# Side-chain chemistry at the interface of a minibinder and a bacterial sigma factor

A surface that mixes hydrophobic patches with charged and polar groups poses a double problem: a binder must cover the nonpolar side chains without stranding their polar neighbours away from water. The target here, a probable extracytoplasmic function alternative sigma factor from bacteria, presents such a surface across several helices. The binder is a three-helix minibinder of 79 residues.

Target sequence: MPKNNTDEFVELMSSFQGRLYGLILSLVANPDAANDILQETNLILWSKAHEFELGTSFKSWSFRIASFQVMAWRQKQMRDPLIFNNEVISLMVHEQADREEDYELKKSRLEKCIAKLPDRQKELITKRYRLGTSIVQIAEELKNSANTIRQTLFRARTNLSQCVKSLDEDSA

Starting binder sequence: MVSEKDFFKNLLLHFQLFENLILQGYLLAKVLQKNGSKDEKEIEKELSKYFAYFASQSNGDQDFDEIKKEALKRFKESQ

This is the structural model for those sequences.
């Protein structure tokens, strides 16, 4: 690693890990595979650190590299080209690279909306996303079916999405 | 990794995943229509295969039946 640019590149890499993981996960829908592909992507990003020009879009550059790793992974793992179409991957990456995200604004709105959830929904959101408890384990702890837990979480996420949207529109 | 301490970071990640899966289903339907599949029933069948595959690869974190319904709804509305 070149020392003269290492701190700035490390900060960029660190700040994009969540976004890179989210992109990869949405394309492979397997957390273990997504982590493996993220690790491979990180190795390539480090090996190409000298090629990245500060002041250009790290998002677009890193997302392109991640998409190539997903495509390579699919060629090794998949035998049905209709299910995992590279055209869909390219369209998704282009859409994500163009999307502006404001994590602090979204976080603030989400905090307000979580406070308004019914207690049951708030409990499940906390167990699932704060504690990282699997849906099967939540179902066992609460003596409920996994399907019931999934449906309640879906309603909680829907309520949160509607609440956040209403704050964006400043609705009355 | 799932033990990440940032509750809001994890929740936002899963919201993004949910929205992106819907978009994937919509885009796949559009690509299938463009590439010669003209029958909406055939497109629905391929979306069902697509999301059944994703369901088999996940720990049940997403409701893929609802994701498929929304993707198909958006595809039909774009017609």
């Amino acid at each position: 690693m070149p020392k003269n640019n290492t701190d700035e590149f490390v900060e960029l890499m660190s700040s994009f890990q969540g976004r890179l993981y989210g992109l990869i996960l949405s394309l492979v829908a397997n957390p273990d595979a997504a982590n493996d592909i993220l690790q491979e992507t990180n190795l390539i990003l480090w090996s190409k650190a000298h090629e990245f020009e500060l002041g250009t879009s790290f998002k677009s550059w890193s997302f392109r590299i991640a998409s190539f790793q997903v495509m390579a992974w699919r060629q090794k793992q998949m035998r049905d080209p209709l299910i995992f179409n590279n055209e869909v991957i390219s369209l998704m990456v282009h859409e994500q690279a163009d999307r502006e995200e404001d994590y602090e604004l979204k976080k603030s709105r989400l905090e307000k909306c979580i406070a308004k959830l019914p207690d049951r929904q708030k409990e499940l959101i906390t167990k699932r996303y704060r504690l990282g408890t699997s849906i099967v384990q939540i179902a066992e702890e609460l003596k409920n079916s996994a399907n019931t837990i999934r449906q309640t979480l879906f309603r909680a996420r829907t309520n949160l999405s509607q609440c956040v949207k209403s704050l964006d529109e400043d609705s009355a | 990794m799932v033990s990440e301490k940032d509750f809001f970071k994890n929740l936002l990640l899963h919201f993004q995943l949910f929205e992106n899966l819907i978009l994937q289903g919509y885009l796949l339907a559009k690509v299938l229509q463009k590439n010669g599949s003209k029958d909406e029933k055939e497109i629905e069948k391929e979306l069902s295969k697509y999301f059944a595959y994703f369901a088999s690869q996940s720990n049940g974190d997403q409701d893929f039946d609802e994701i498929k319904k929304e993707a198909l709804k958006r595809f039909k509305e774009s017609q």

All structures and outcomes are computed, and none has been confirmed by experiment. Each candidate adds one mutation to the running best, initially the starting design, and is compared with it.

## Helix 2 and the flank of helix 1

Computed against the running best, F54M is flat for binding. In binder helix 2, F54 rests against target A29 and F84, whereas methionine keeps only A29. Elsewhere, binder F7 loses target I114 and I125. A flexible nonpolar chain appears to be an adequate substitute for the ring, but it offers no advantage and is not kept.

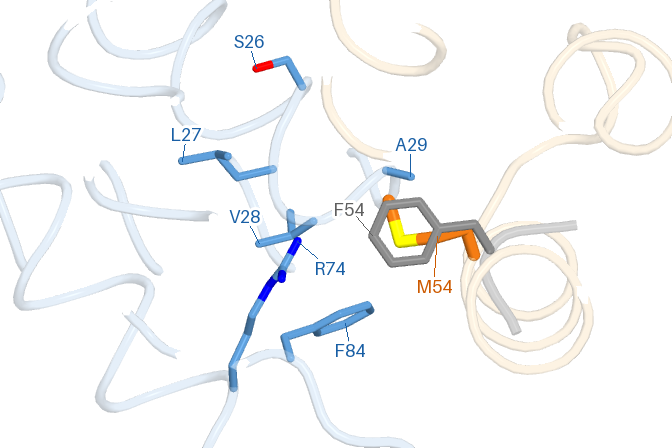
F54M is shown near target A29, R74 and F84, with the old side chain in gray, the new one in orange and target residues in blue. In every panel, a dashed line is a polar contact in that particular model; the text follows the consensus of the predictions, so the two can differ.

For the L13N variant, we would expect binding on par with the running best's. L13, in binder helix 1, only grazes target G18 and G22, and asparagine is similarly peripheral beside target Y21. The leucine probably buries too little surface for a polar replacement to matter. The starting design stands.

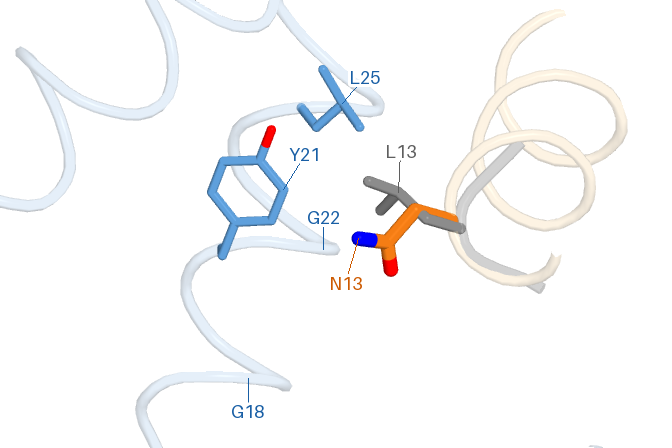
L13N is shown with target G18, Y21, G22 and L25.

When F54L is put into the binder, predicted affinity for the target holds. Leucine gives up the ring's packing against target A29 and F84 and merely brushes A29 and R74. Binder Q57 loses its hydrogen bond to target N30, while binder Y50 gains one to target R74, so the changes may offset each other. F54 stays.

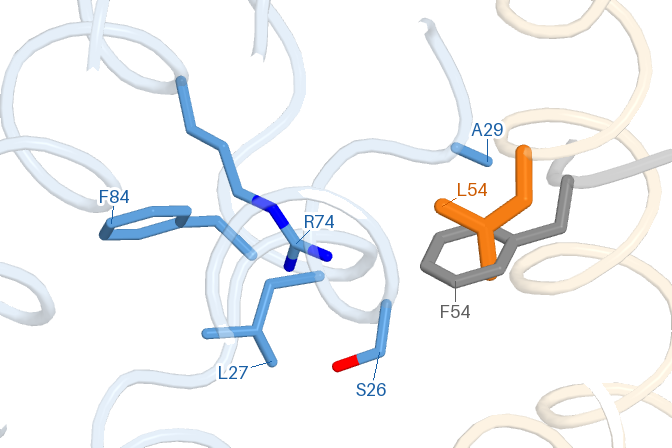
F54L is shown among target L27, A29, R74 and F84.

## The amino terminus and the start of helix 1

If M1Q is tested, it is predicted to come out level with the running best. The binder's terminal methionine has no stable partner, while glutamine lies against target L131. A contact made by a presumably mobile chain end may be worth little, and the mutation is not retained.

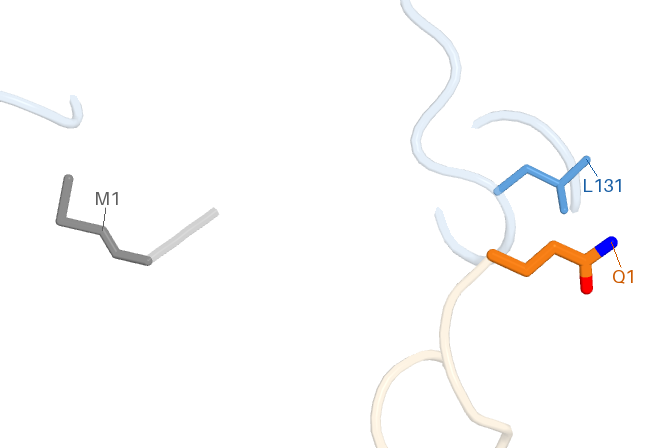
M1Q is shown beside target L131, with the old binder laid onto the new pose.

The modelled consequence of F7E for complex formation is no appreciable difference. In binder helix 1, F7 nestles among target I114, I125, Y129 and R130, of which glutamate keeps only R130. Attraction to the arginine might compensate for the lost hydrophobic packing, but no salt bridge appears, and the contacts leave this tolerance unexplained. F7 remains.

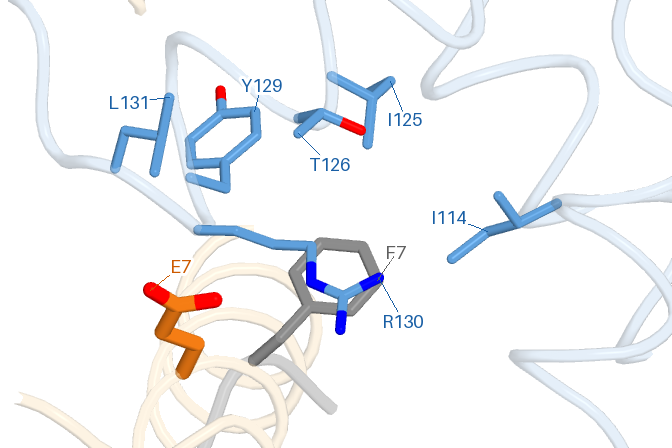
F7E is shown among target I114, I125, Y129 and R130.

## The middle of helix 1

The complex formed by the target and the binder bearing F18Q is predicted to be tighter than with the running best. Binder F18 lies against target F154, whereas glutamine only skims target S161. New packing appears elsewhere, between binder H14 and target R157 and from binder L28 and Y50 to target L82. Binder N20 loses its hydrogen bond to target R99, as it also does in several neutral candidates.

Target F154 has polar neighbours in R157, T158 and S161, so a slimmer amide may suit this stretch better than an aromatic ring. F18Q is carried forward.

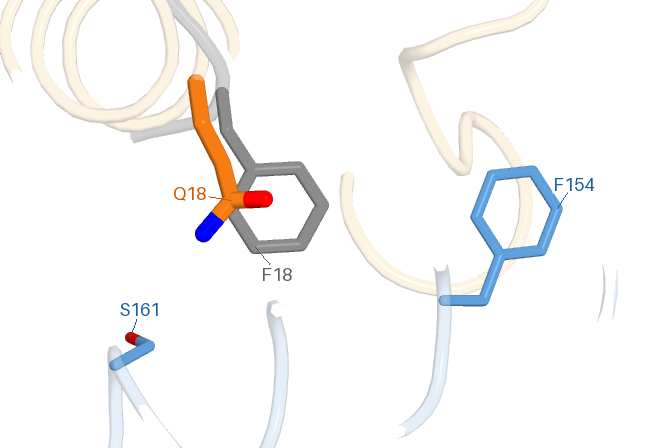
F18Q is shown with target F154 and S161.

Computed against the running best, L21Y is positive for binding. Binder L21 scarcely reaches target S26, while tyrosine settles against it. In helix 2, binder E46 and Y53 also gain packing with target L82 and F84, respectively. The longer side chain plausibly closes a gap, and its hydroxyl is compatible with a partly polar surface. The running best becomes F18Q+L21Y.

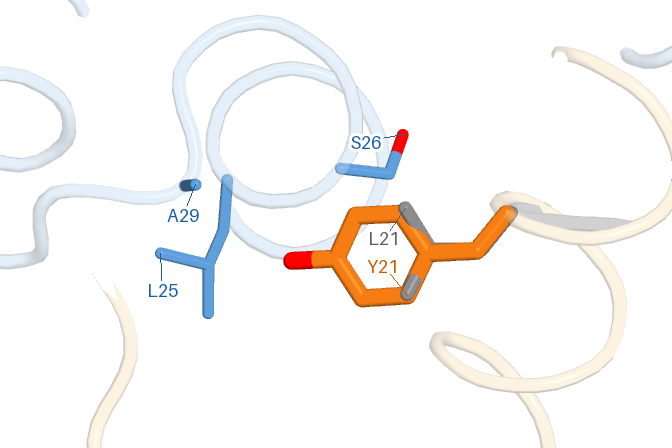
L21Y is shown near target L25, S26 and A29.

For the L17E variant, we would expect binding comparable to the running best's. Both side chains lie against target L25 and S26, suggesting that glutamate's methylene groups can stand in for leucine. Binder V2 and Q18 gain hydrogen bonds to the backbone of target R130 and F154, respectively, but binder F7 and F8 shed some hydrophobic packing. The mutation is set aside.

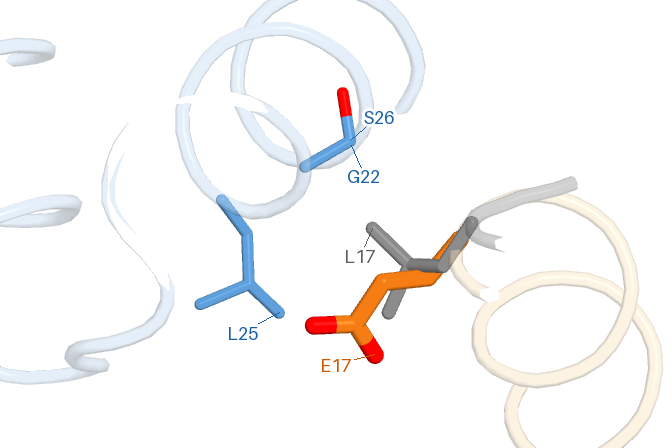
L17E is shown alongside target G22, L25 and S26.

## The two ends of helix 1

When N35D is put into the binder, computed affinity holds steady. N35, at the far end of helix 1, forms a hydrogen bond with target E87. A charged aspartate cannot donate that bond and finds no lasting partner. The bond seems to contribute little, perhaps because water readily replaces it. The running best keeps N35.

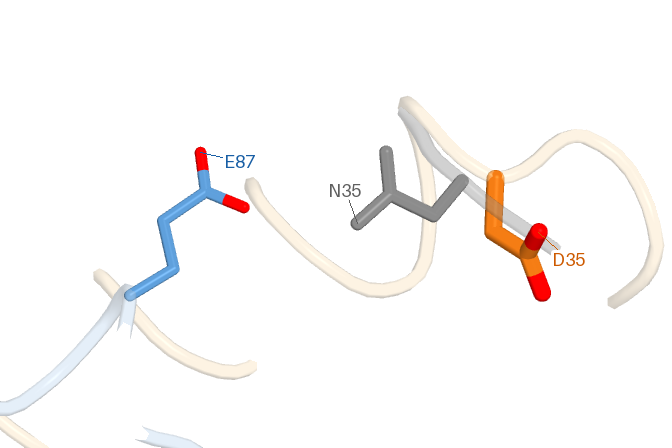
N35D is shown with target E87.

If D6I is tested, it is expected to finish even with the running best. Near the start of the helix, binder D6 only brushes target Y129, and isoleucine makes similarly glancing contact with target Y129 and R130. Added hydrophobicity probably brings nothing unless it is buried, and D6 stays.

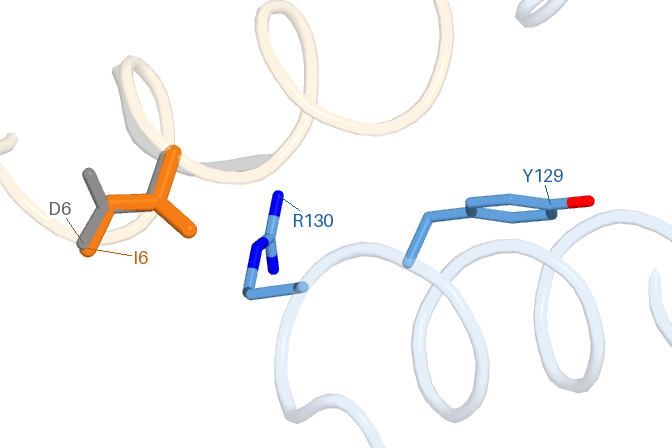
D6I is shown beside target Y129 and R130.

S3E has no predicted consequence for complex formation. Neither serine nor glutamate at this position in the binder's amino-terminal loop engages the target consistently, so the new charge presumably remains in solvent. The running best is unchanged.

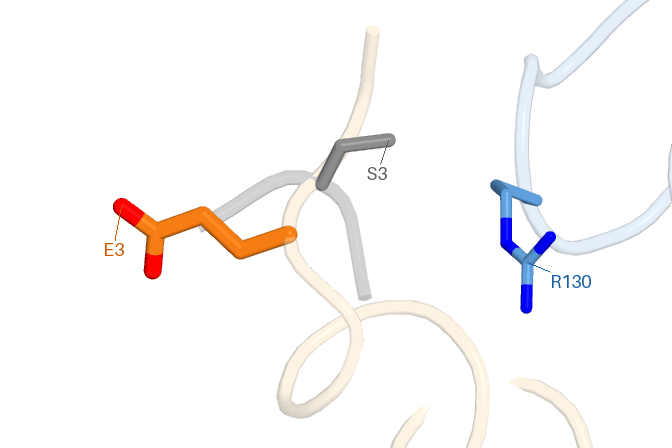
S3E is shown near target R130.

## The packing faces of helices 1 and 2

The complex formed by the target and the binder bearing F15I is predicted to be far tighter than with the running best. In helix 1, isoleucine meets the same target residues as phenylalanine: R157, L160 and S161. Around it, binder V2 gains a backbone hydrogen bond with target R130, and binder Q18 packs against target F154 and bonds to its backbone. Binder F8, N10 and H14 lose contacts with target I114, Y129 and R157, respectively.

The same gains accompany L17E without benefit, so the contacts alone do not explain so large an effect. One possibility is that the smaller, branched side chain lets the helix seat more comfortably while still covering target L160. The running best becomes F15I+F18Q+L21Y.

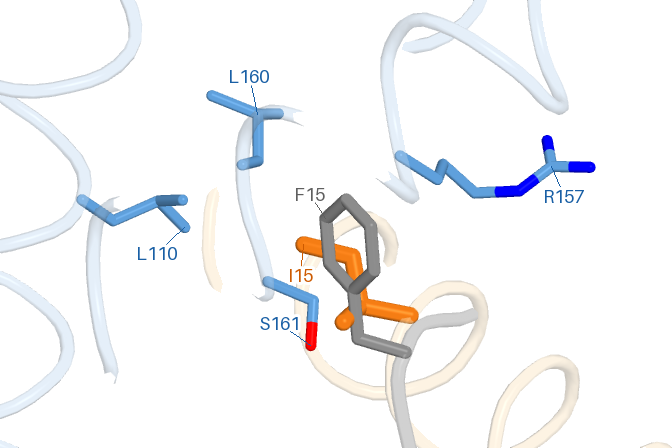
F15I is shown among target L110, R157, L160 and S161.

Computed against the running best, F54W is negative for binding. Binder F54 now rests against target L27 and A29, and tryptophan extends this to target V28, W73 and R74. Meanwhile, binder Q57 loses both its hydrogen bond and its packing with target N30.

F54L loses that hydrogen bond without penalty, albeit in the starting design, so the bond is an unlikely sole cause. Since methionine and leucine are both tolerated, the more consistent inference is that the indole is too bulky, touching more of the target while fitting it less well. F54 is retained.

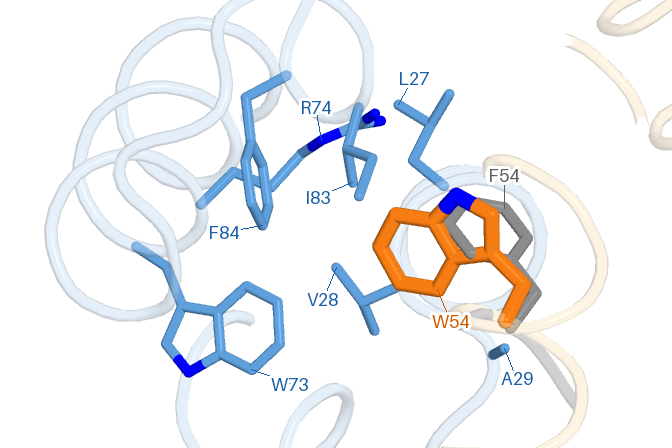
F54W is shown among target L27, V28, A29, W73 and R74.

## Polar positions on helices 1 and 3

For the Q16S variant, we would expect binding to match the running best's. In helix 1, binder Q16 bonds to target Q96 in the starting design but now only skirts target Q96, E101 and K106. The shorter serine has no persistent contact. There is apparently little left to lose, and Q16 stays.

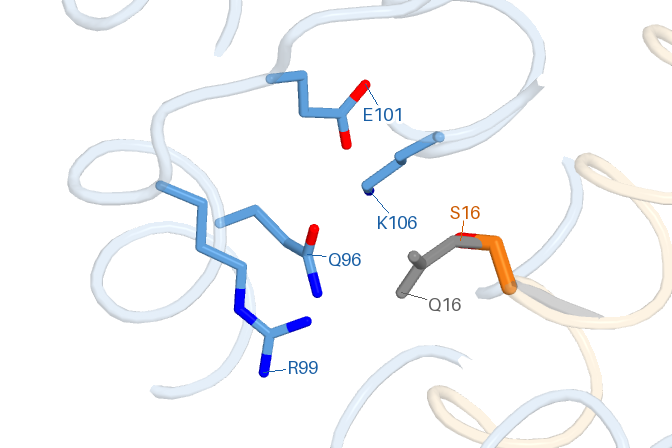
Q16S is shown near target Q96, R99, E101 and K106.

When E66R is put into the binder, modelled affinity is essentially unchanged. In helix 3, binder E66 lies against target Q151 and F154 and forms a hydrogen bond with Q151. Arginine preserves the packing, but it loses the bond and brings positive charge close to target R155. Binder D63 also loses its bond to the backbone of target Q151. Packing may matter more than charge here, and the mutation is not adopted.

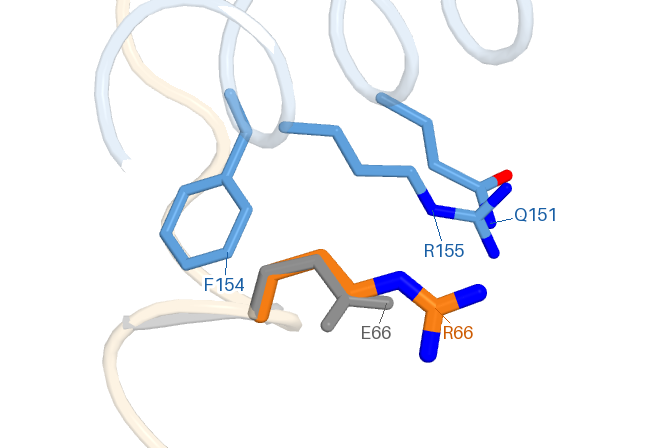
E66R is shown with target Q151, F154 and R155.

If N10S is tested, it is predicted to come out level with the running best. At this position in binder helix 1, asparagine and serine both make only marginal contact with target Y129. Exchanging one small polar group for another probably alters little, and N10 remains.

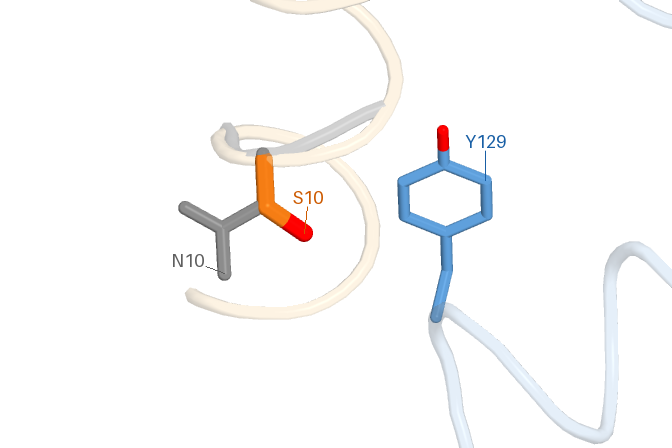
N10S is shown beside target Y129.

## The interface as a whole

The best design overall is F15I+F18Q+L21Y, which is predicted to bind far better than the starting design and has a confidently modelled interface.

Final binder sequence: MVSEKDFFKNLLLHIQLQENYILQGYLLAKVLQKNGSKDEKEIEKELSKYFAYFASQSNGDQDFDEIKKEALKRFKESQ

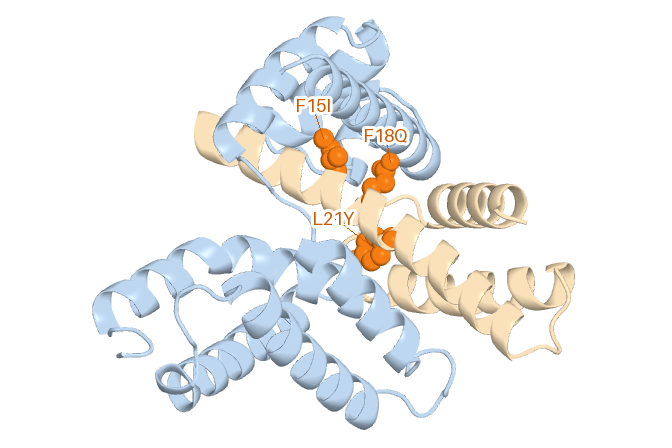
The whole final complex is shown with the target in pale blue, the binder in pale orange and the side chains that differ from the start as orange spheres.

The predictions favor a binder whose first helix carries most of the interface. Binder F8, L11 and L12 cover the patch around target L110, while binder L23, L27 and L28 follow target V88, L91 and M92. Binder N20 and Q24 supply hydrogen bonds, and binder K34 and D61 form salt bridges with target E87 and R128, respectively. These positions are not varied, so the case for conserving their chemistry rests on modelled contacts alone.

The clearest preferences lie at binder positions 15, 18 and 21. Position 15 favors a compact aliphatic side chain against target L160. Position 18 favors a polar amide, which in the final model bonds to target R157, T158 and the backbone of F154. Position 21 favors tyrosine, which reaches target S26 and bonds to the backbone of target L25. In helix 2, position 54 accepts phenylalanine, leucine or methionine, and the mutations tried at the amino terminus and polar margins make little difference. The predictions argue against phenylalanine at 15 or 18, against tryptophan at 54, and against choosing a side chain simply because it touches more of the target.